Sequence edits in a minibinder against a glycerol-3-phosphate responsive antiterminator

The target is the glycerol-3-phosphate responsive antiterminator from Clostridia.

Target sequence: MNETEITEDLKSFPVIPAIRDVNRLDTAISKMSKCIFLLTGNILNIKNIVEHVKRADKRVFLHIDLLEGISKDGMGIKYIAQEIKPDGIITTRANLVNYAKSEGLFTIQRIFVLDSLAVDTAEKSVRNVNPDAIEILPAVIPKVIARVCQRVRHPVIAGGLIEDIDEVEAALREGALAISVTKEDIWDYTF

Starting binder sequence: MKMTREELRKQIIRLLKKIGTDIDEDIAMDFYLSLADGQGYDDVSDEETDEFLELFKEVAKELK

Co-folded model of the target and the binder:
């Protein structure tokens, strides 16, 4: 997997559709983003969903913490890598990042950073885990985004609680490479 | 050491005061799983997640 190419795709159209309802997937595929964050799915349907996104020439990143029916352990990650074959995974769990790295998946570590004290803890975690990218939540505290971007060298994606375009612009201004957004009317954001 | 109900309540209050009381259960669940990872828990049961979500909803209602 080419990490540089994936990072370029993430930032090329920085509003990334984050999908919680599979019925909205084709709408997300129709948008300019080269990437889709898949926040739903189960063992019965996830392989078909991932194949559908990849056939549309989009990258798909699978949020594994909420994935139903697949064990959240090394064997579960191996199944995801070998059978489901997303471009990467998103997880809050450090051990799942480590398993996914050993399988060659692109890794996005999701971290809650609510205040200045949490920035130090997040920096230590990121340094220890060393994912390919991080997603910080929530996306609506620009001062925190700025501080994380100053403290880590990893690409920073901001996600969570985006309600309008001004919040997207603020996060990008503070250094986020991309913004994951569930609110569909924002998916059309362009300059 | 597993978090007590009172410790969880305090963490939920911190979250909701920072981000508001409108509930996004997927965000709440990610927050809970992040807390559990920090406590060293490898596995969180369906019963534990259900109990967390009930407490989360209770606290969100109280803070409105």
């Amino acid at each position: 997997m080419n990490e540089t190419e994936i990072t370029e795709d993430l930032k090329s159209f920085p509003v990334i559709p984050a999908i919680r309802d599979v019925n909205r997937l084709d709408t997300a595929i129709s948008k300019m983003s080269k990437c889709i964050f898949l926040l739903t799915g189960n063992i019965l349907n996830i392989k078909n969903i991932v194949e559908h996104v990849k056939r549309a020439d989009k990258r798909v990143f699978l949020h594994i913490d909420l994935l139903e029916g697949i064990s959240k352990d090394g064997m579960g990650i191996k199944y995801i890598a070998q059978e489901i074959k997303p471009d990467g995974i998103i997880t809050t769990r450090a051990n799942l990042v480590n398993y996914a790295k050993s399988e060659g998946l692109f890794t996005i570590q999701r971290i809650f950073v609510l205040d200045s004290l949490a920035v130090d803890t997040a920096e230590k975690s990121v340094r220890n885990v060393n994912p390919d990218a991080i997603e910080i939540l929530p996306a609506v505290i620009p001062k925190v985004i700025a501080r994380v971007c100053q403290r880590v060298r990893h690409p920073v994606i901001a996600g969570g609680l985006i309600e309008d375009i001004d919040e997207v612009e603020a996060a990008l201004r503070e250094g986020a490479l991309a913004i994951s957004v569930t609110k569909e009317d924002i998916w059309d954001y362009t300059f | 050491m597993k978090m007590t109900r009172e410790e969880l309540r305090k963490q939920i209050i911190r979250l909701l005061k920072k981000i508001g009381t409108d509930i996004d259960e997927d965000i709440a669940m990610d927050f809970y799983l992040s807390l559990a990872d920090g406590q060293g828990y490898d596995d969180v049961s369906d019963e534990e997640t259900d109990e967390f979500l009930e407490l989360f909803k209770e606290v969100a209602k109280e803070l409105k």

All structures and outcomes here come from computational prediction, not from experiment.

The first step makes the binder edits Met29→Lys and Ser34→Asn in helix 2, where Met29 rests on target Leu66 and Ser34 grazes target Thr92 and Phe112. Predicted binding is improved, and this variant becomes the working design. Lys29 has no stable contact in this model, whereas Asn34 lies against Phe112, so fuller coverage of that ring may be responsible.

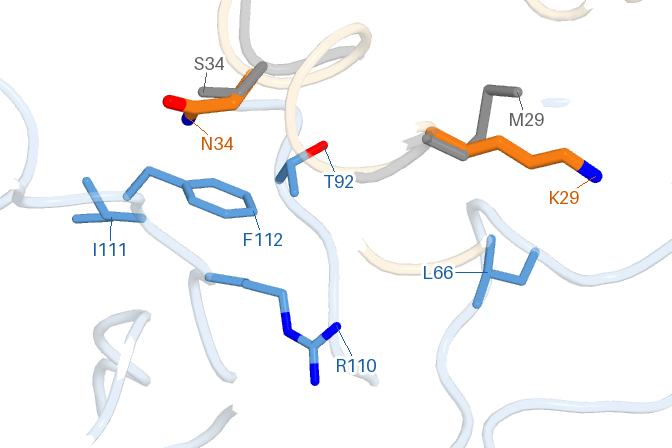
Ser34→Asn and Met29→Lys, with old side chains in gray, new ones in orange, and target residues including Leu66, Thr92 and Phe112 in blue. In every panel, a dashed line is a polar contact in that particular model; the text counts only contacts that most of the models share.

Next, Arg14→Lys in helix 1 accompanies Ser45→Thr in a loop. Arg14 touches target Leu114 and forms a salt bridge with target Asp115, while Ser45 has no regular partner. The pair is computed to be favorable and is kept. Lys14 repeats the arginine's interactions and Thr45 adds none, leaving the gain unexplained.

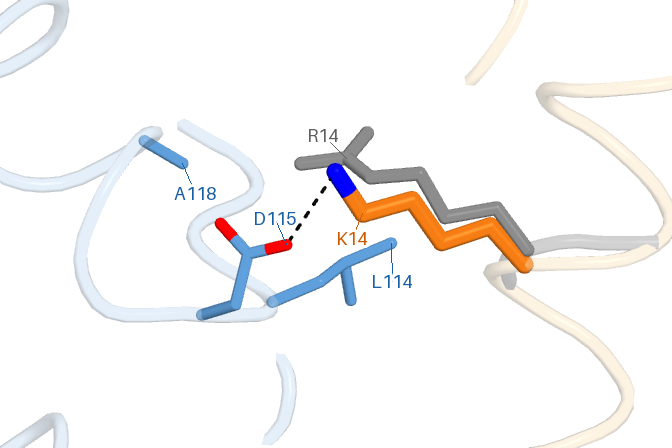
Arg14→Lys beside target Leu114, Asp115 and Ala118.

Asp37→Glu in helix 2 is then combined with the loop edit Asp42→Tyr. Asp37 touches target Arg93 and hydrogen-bonds to the backbone of target Ala94; Asp42 bonds to Arg93 through its own backbone. The variant is a poorer predicted binder and is dropped. Both bonds survive, but Glu37 leaves Arg93, and binder Asn34 loses a hydrogen bond to the backbone of target Phe112. The larger side chains may displace helix 2.

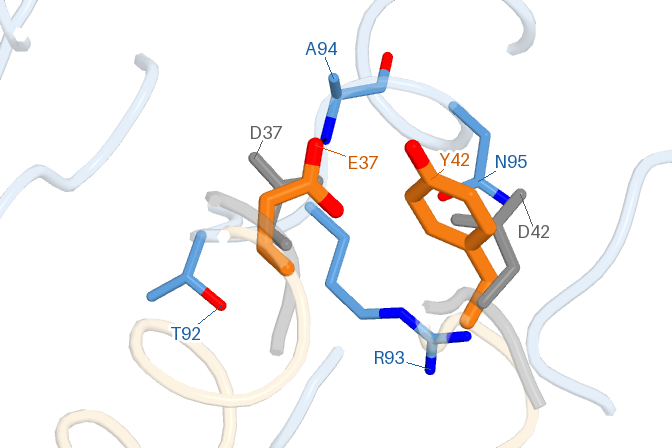
Asp37→Glu and Asp42→Tyr near target Arg93, Ala94 and Asn95.

The fourth step introduces Ile23→Tyr, at a loop position without lasting target contact, and Ile27→Tyr, where helix 2 meets target Phe112. Predicted binding is reduced, so both isoleucines stay. Tyr27 additionally reaches target Leu137 and Leu161, while Tyr23 remains unengaged. These contacts do not account for the decline.

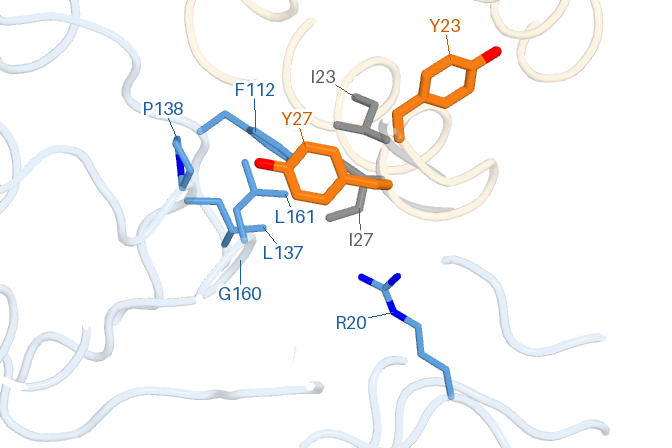
Ile27→Tyr and Ile23→Tyr with target Phe112, Leu137 and Leu161.

Ile27→Val and Leu33→Thr shorten helix 2 side chains that touch target Phe112 and Asp65, respectively. The combination is predicted to diminish binding and is discarded. Val27 still meets Phe112, and Thr33 hydrogen-bonds to target Thr92 and touches target Arg93. Both new residues have modest helix propensity, which could outweigh the added bond.

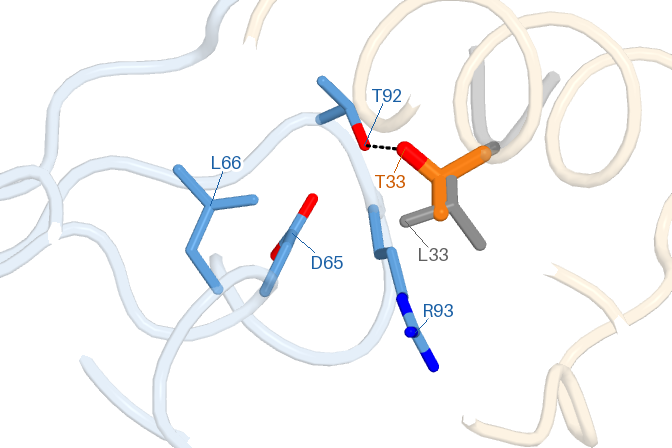
Leu33→Thr among target Asp65, Thr92 and Arg93.

Asn34→Thr is next paired with Asp37→Glu. Asn34 both packs against target Phe112 and bonds to its backbone, while Asp37 engages target Arg93 and Ala94. This step is computed to be unfavorable and is not adopted. Thr34 retains the packing without the bond, and Glu37 again holds only Ala94. Either loss could matter.

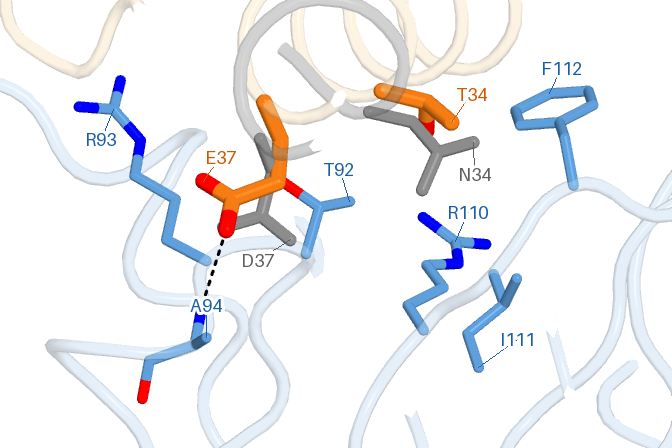
Asn34→Thr and Asp37→Glu with target Arg93, Ala94 and Phe112.

Asp24→Trp replaces a loop residue salt-bridged to target Arg20, while Ile27→Leu alters a contact with target Phe112. The edits are predicted to be damaging, and the working design stands. Leu27 touches both Phe112 and target Leu161, but Trp24 merely leans on Arg20. Losing the charge pair is a plausible cost.

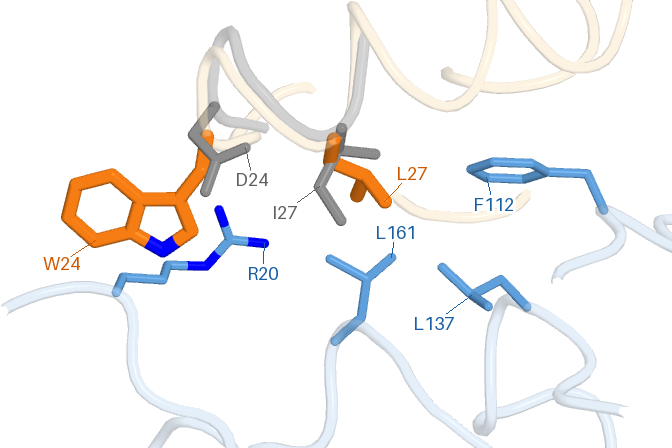
Ile27→Leu and Asp24→Trp near target Arg20, Phe112 and Leu161.

The eighth step restores starting residues through Lys14→Arg and Asn34→Ser. Lys14 contacts target Leu114 and Asp115, and Asn34 bonds to the target backbone at Phe112. Predicted binding is reduced, so Lys14 and Asn34 remain. Arg14 now finds no consistent partner, and Ser34 touches Phe112 without bonding. As with threonine, the side chain may be too short to reach the backbone.

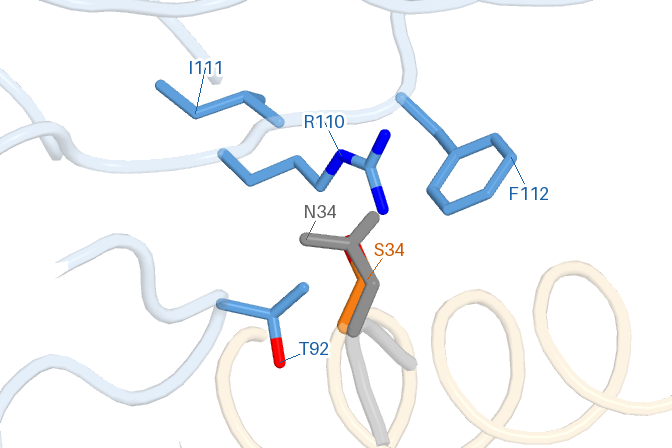
Asn34→Ser beside target Thr92, Ile111 and Phe112.

Lys18→Trp in helix 1 comes with Gly38→Gln in helix 2. Lys18 lies on target Ile141, whereas Gly38 has no persistent contact. The result is a better predicted binder and becomes the working design. Trp18 keeps Ile141 and hydrogen-bonds to the backbone of target Leu114, and Gln38 reaches target Thr121. An indole, offering both a nonpolar face and a hydrogen-bond donor, seems suited to this site, although either edit may contribute.

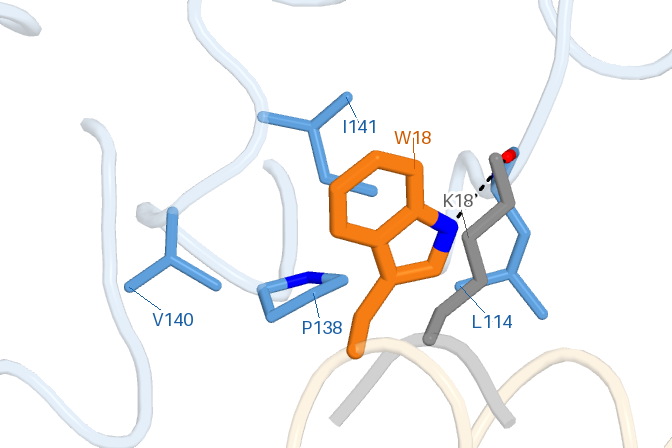
Lys18→Trp with target Leu114, Val140 and Ile141.

Asp37→Ser changes the residue beside target Arg93 and Ala94, and Phe56→Val changes a helix 3 position with no sustained target contact. Together they are predicted to boost binding, and both are carried forward. Ser37 hydrogen-bonds to the target backbone at Thr92 and Ala94, while Val56 stays unengaged. A small hydroxyl side chain may fit here better than aspartate or glutamate, though an indirect effect of Val56 is possible.

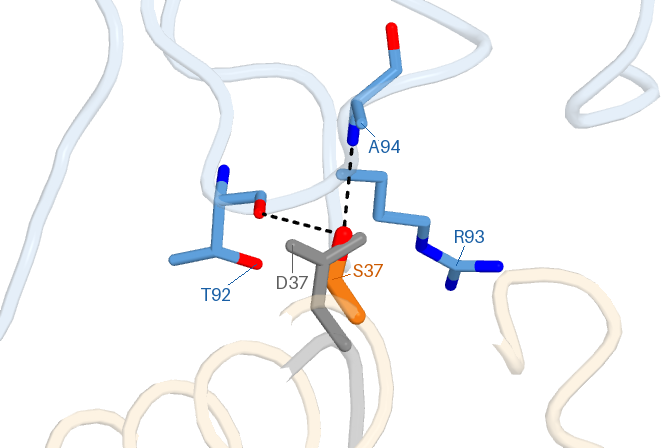
Asp37→Ser next to target Thr92, Arg93 and Ala94.

Ile19→Tyr is made alone, at a helix 1 position that only brushes target Leu161. The edit is predicted to be advantageous and is retained. Tyr19 packs against target Phe112, Pro138 and Leu161, suggesting that its ring fills a hydrophobic patch that isoleucine cannot span.

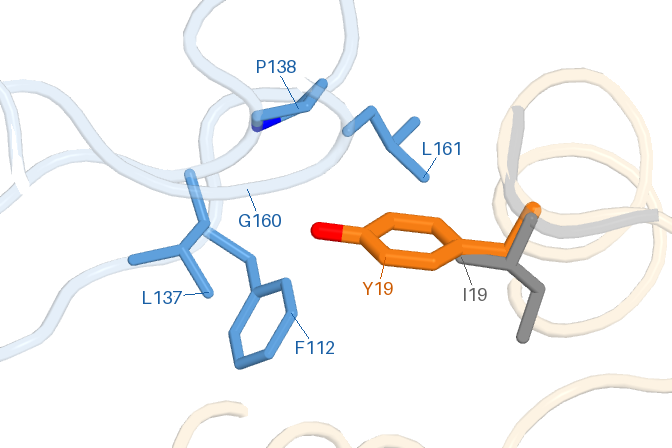
Ile19→Tyr among target Phe112, Pro138 and Leu161.

The twelfth step combines Ile27→Ala with Asp42→Glu. Ile27 sits on target Phe112, and Asp42 engages target Arg93 and Asn95. Predicted binding is essentially unchanged, and the edits are not taken up. Ala27 scarcely reaches Phe112, while Glu42 trades a bond to the Asn95 backbone for one to that of target Ala94. Packing at binder position 27 may be dispensable, unless Glu42 compensates.

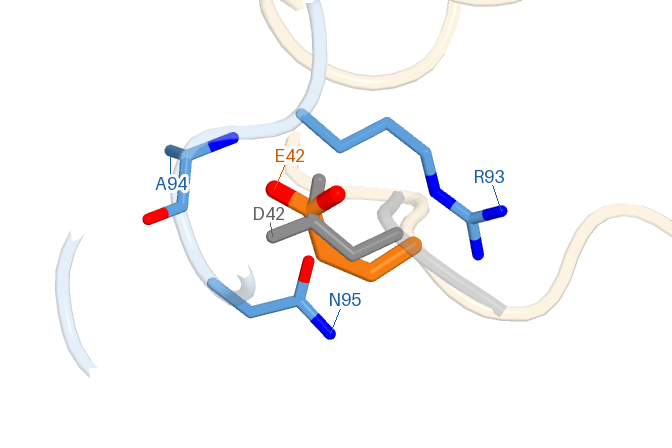
Asp42→Glu with target Arg93, Ala94 and Asn95.

Gln11→Phe in helix 1 is tested with Phe31→Met in helix 2. Gln11 skims target Leu114, and Phe31 contacts both that leucine and target Phe112. The pair is computed to be unfavorable and is set aside. Phe11 remains marginal and Met31 keeps only Phe112, so the ring at position 31 may be needed to bridge these target residues.

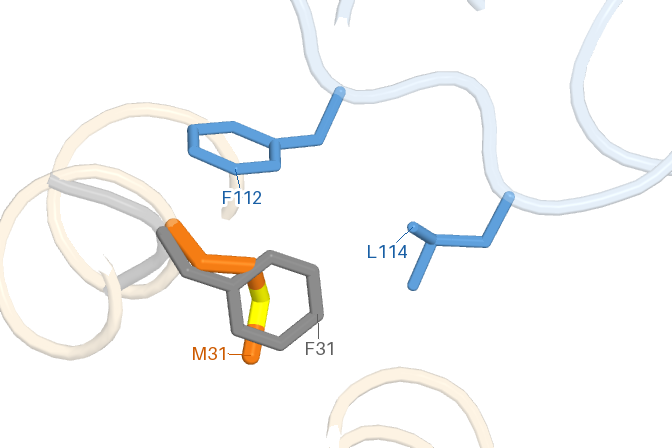
Phe31→Met beside target Phe112 and Leu114.

Leu15→Arg and Tyr19→Lys follow in helix 1. Leu15 rests on target Phe112 and Leu114, and Tyr19 on target Phe112, Pro138 and Leu161. The variant is a far poorer predicted binder and is rejected. Lys19 forms salt bridges with target Glu163 and Glu167, and Arg15 keeps Leu114, but both lose Phe112. The new charge pairs apparently cannot replace hydrophobic packing.

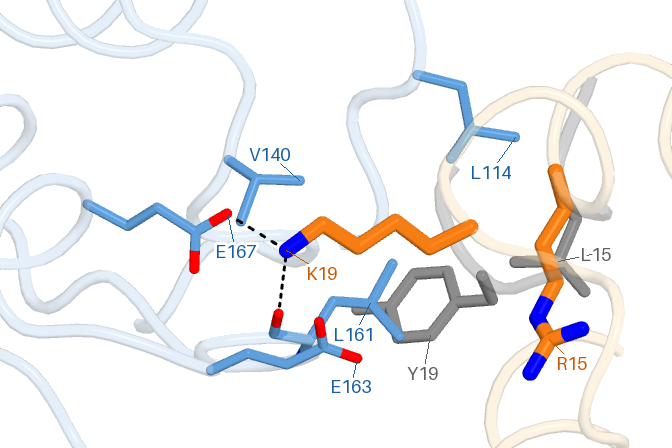
Tyr19→Lys and Leu15→Arg near target Leu114, Leu161, Glu163 and Glu167, with the old binder overlaid on the new pose.

Tyr19→Thr and Ser37→Pro replace the ring on that same hydrophobic patch and the serine bonded to target Ala94. Predicted binding is greatly reduced, and neither edit is kept. Thr19 reaches only target Leu161, and Pro37 loses the bond and just grazes target Thr92. Lost packing and distortion of helix 2 by proline may both contribute.

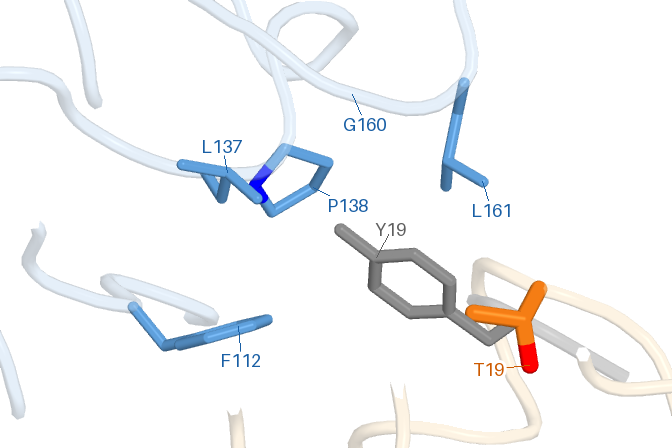
Tyr19→Thr with target Phe112, Pro138 and Leu161.

The best design overall is that of the eleventh step, carrying Arg14→Lys, Lys18→Trp, Ile19→Tyr, Met29→Lys, Ser34→Asn, Asp37→Ser, Gly38→Gln and Phe56→Val. It is a far better predicted binder than the starting design, and its interface is modelled with confidence.

Final binder sequence: MKMTREELRKQIIKLLKWYGTDIDEDIAKDFYLNLASQQGYDDVTDEETDEFLELVKEVAKELK

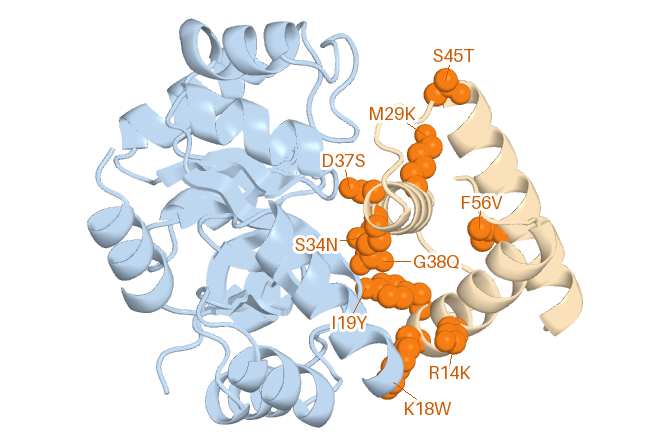
The final complex, with the target in pale blue, the binder in pale orange and side chains that differ from the start as orange spheres.

The predictions favor a binder that covers the target's hydrophobic surface at Phe112, Leu114, Pro138, Val140, Ile141 and Leu161 with large nonpolar or aromatic side chains, here Leu15, Trp18, Tyr19 and Phe31. Only Tyr19 is supported by an isolated edit. They also favor polar side chains sized to bond with the target backbone, namely asparagine at binder position 34 and serine at 37. Around these, binder Lys14, Asp24 and Asp30 pair with target Asp115, Arg20 and Arg110, respectively.

Judging from paired edits, the choices most worth avoiding are positive charges at binder positions 15 and 19, a small residue at 19 and proline at 37. Glutamate at 37 and the loss of Asp24, Phe31 or Asn34 also accompany weaker predicted binding, and no replacement for Ile27 features in an improved design, even when it adds contacts.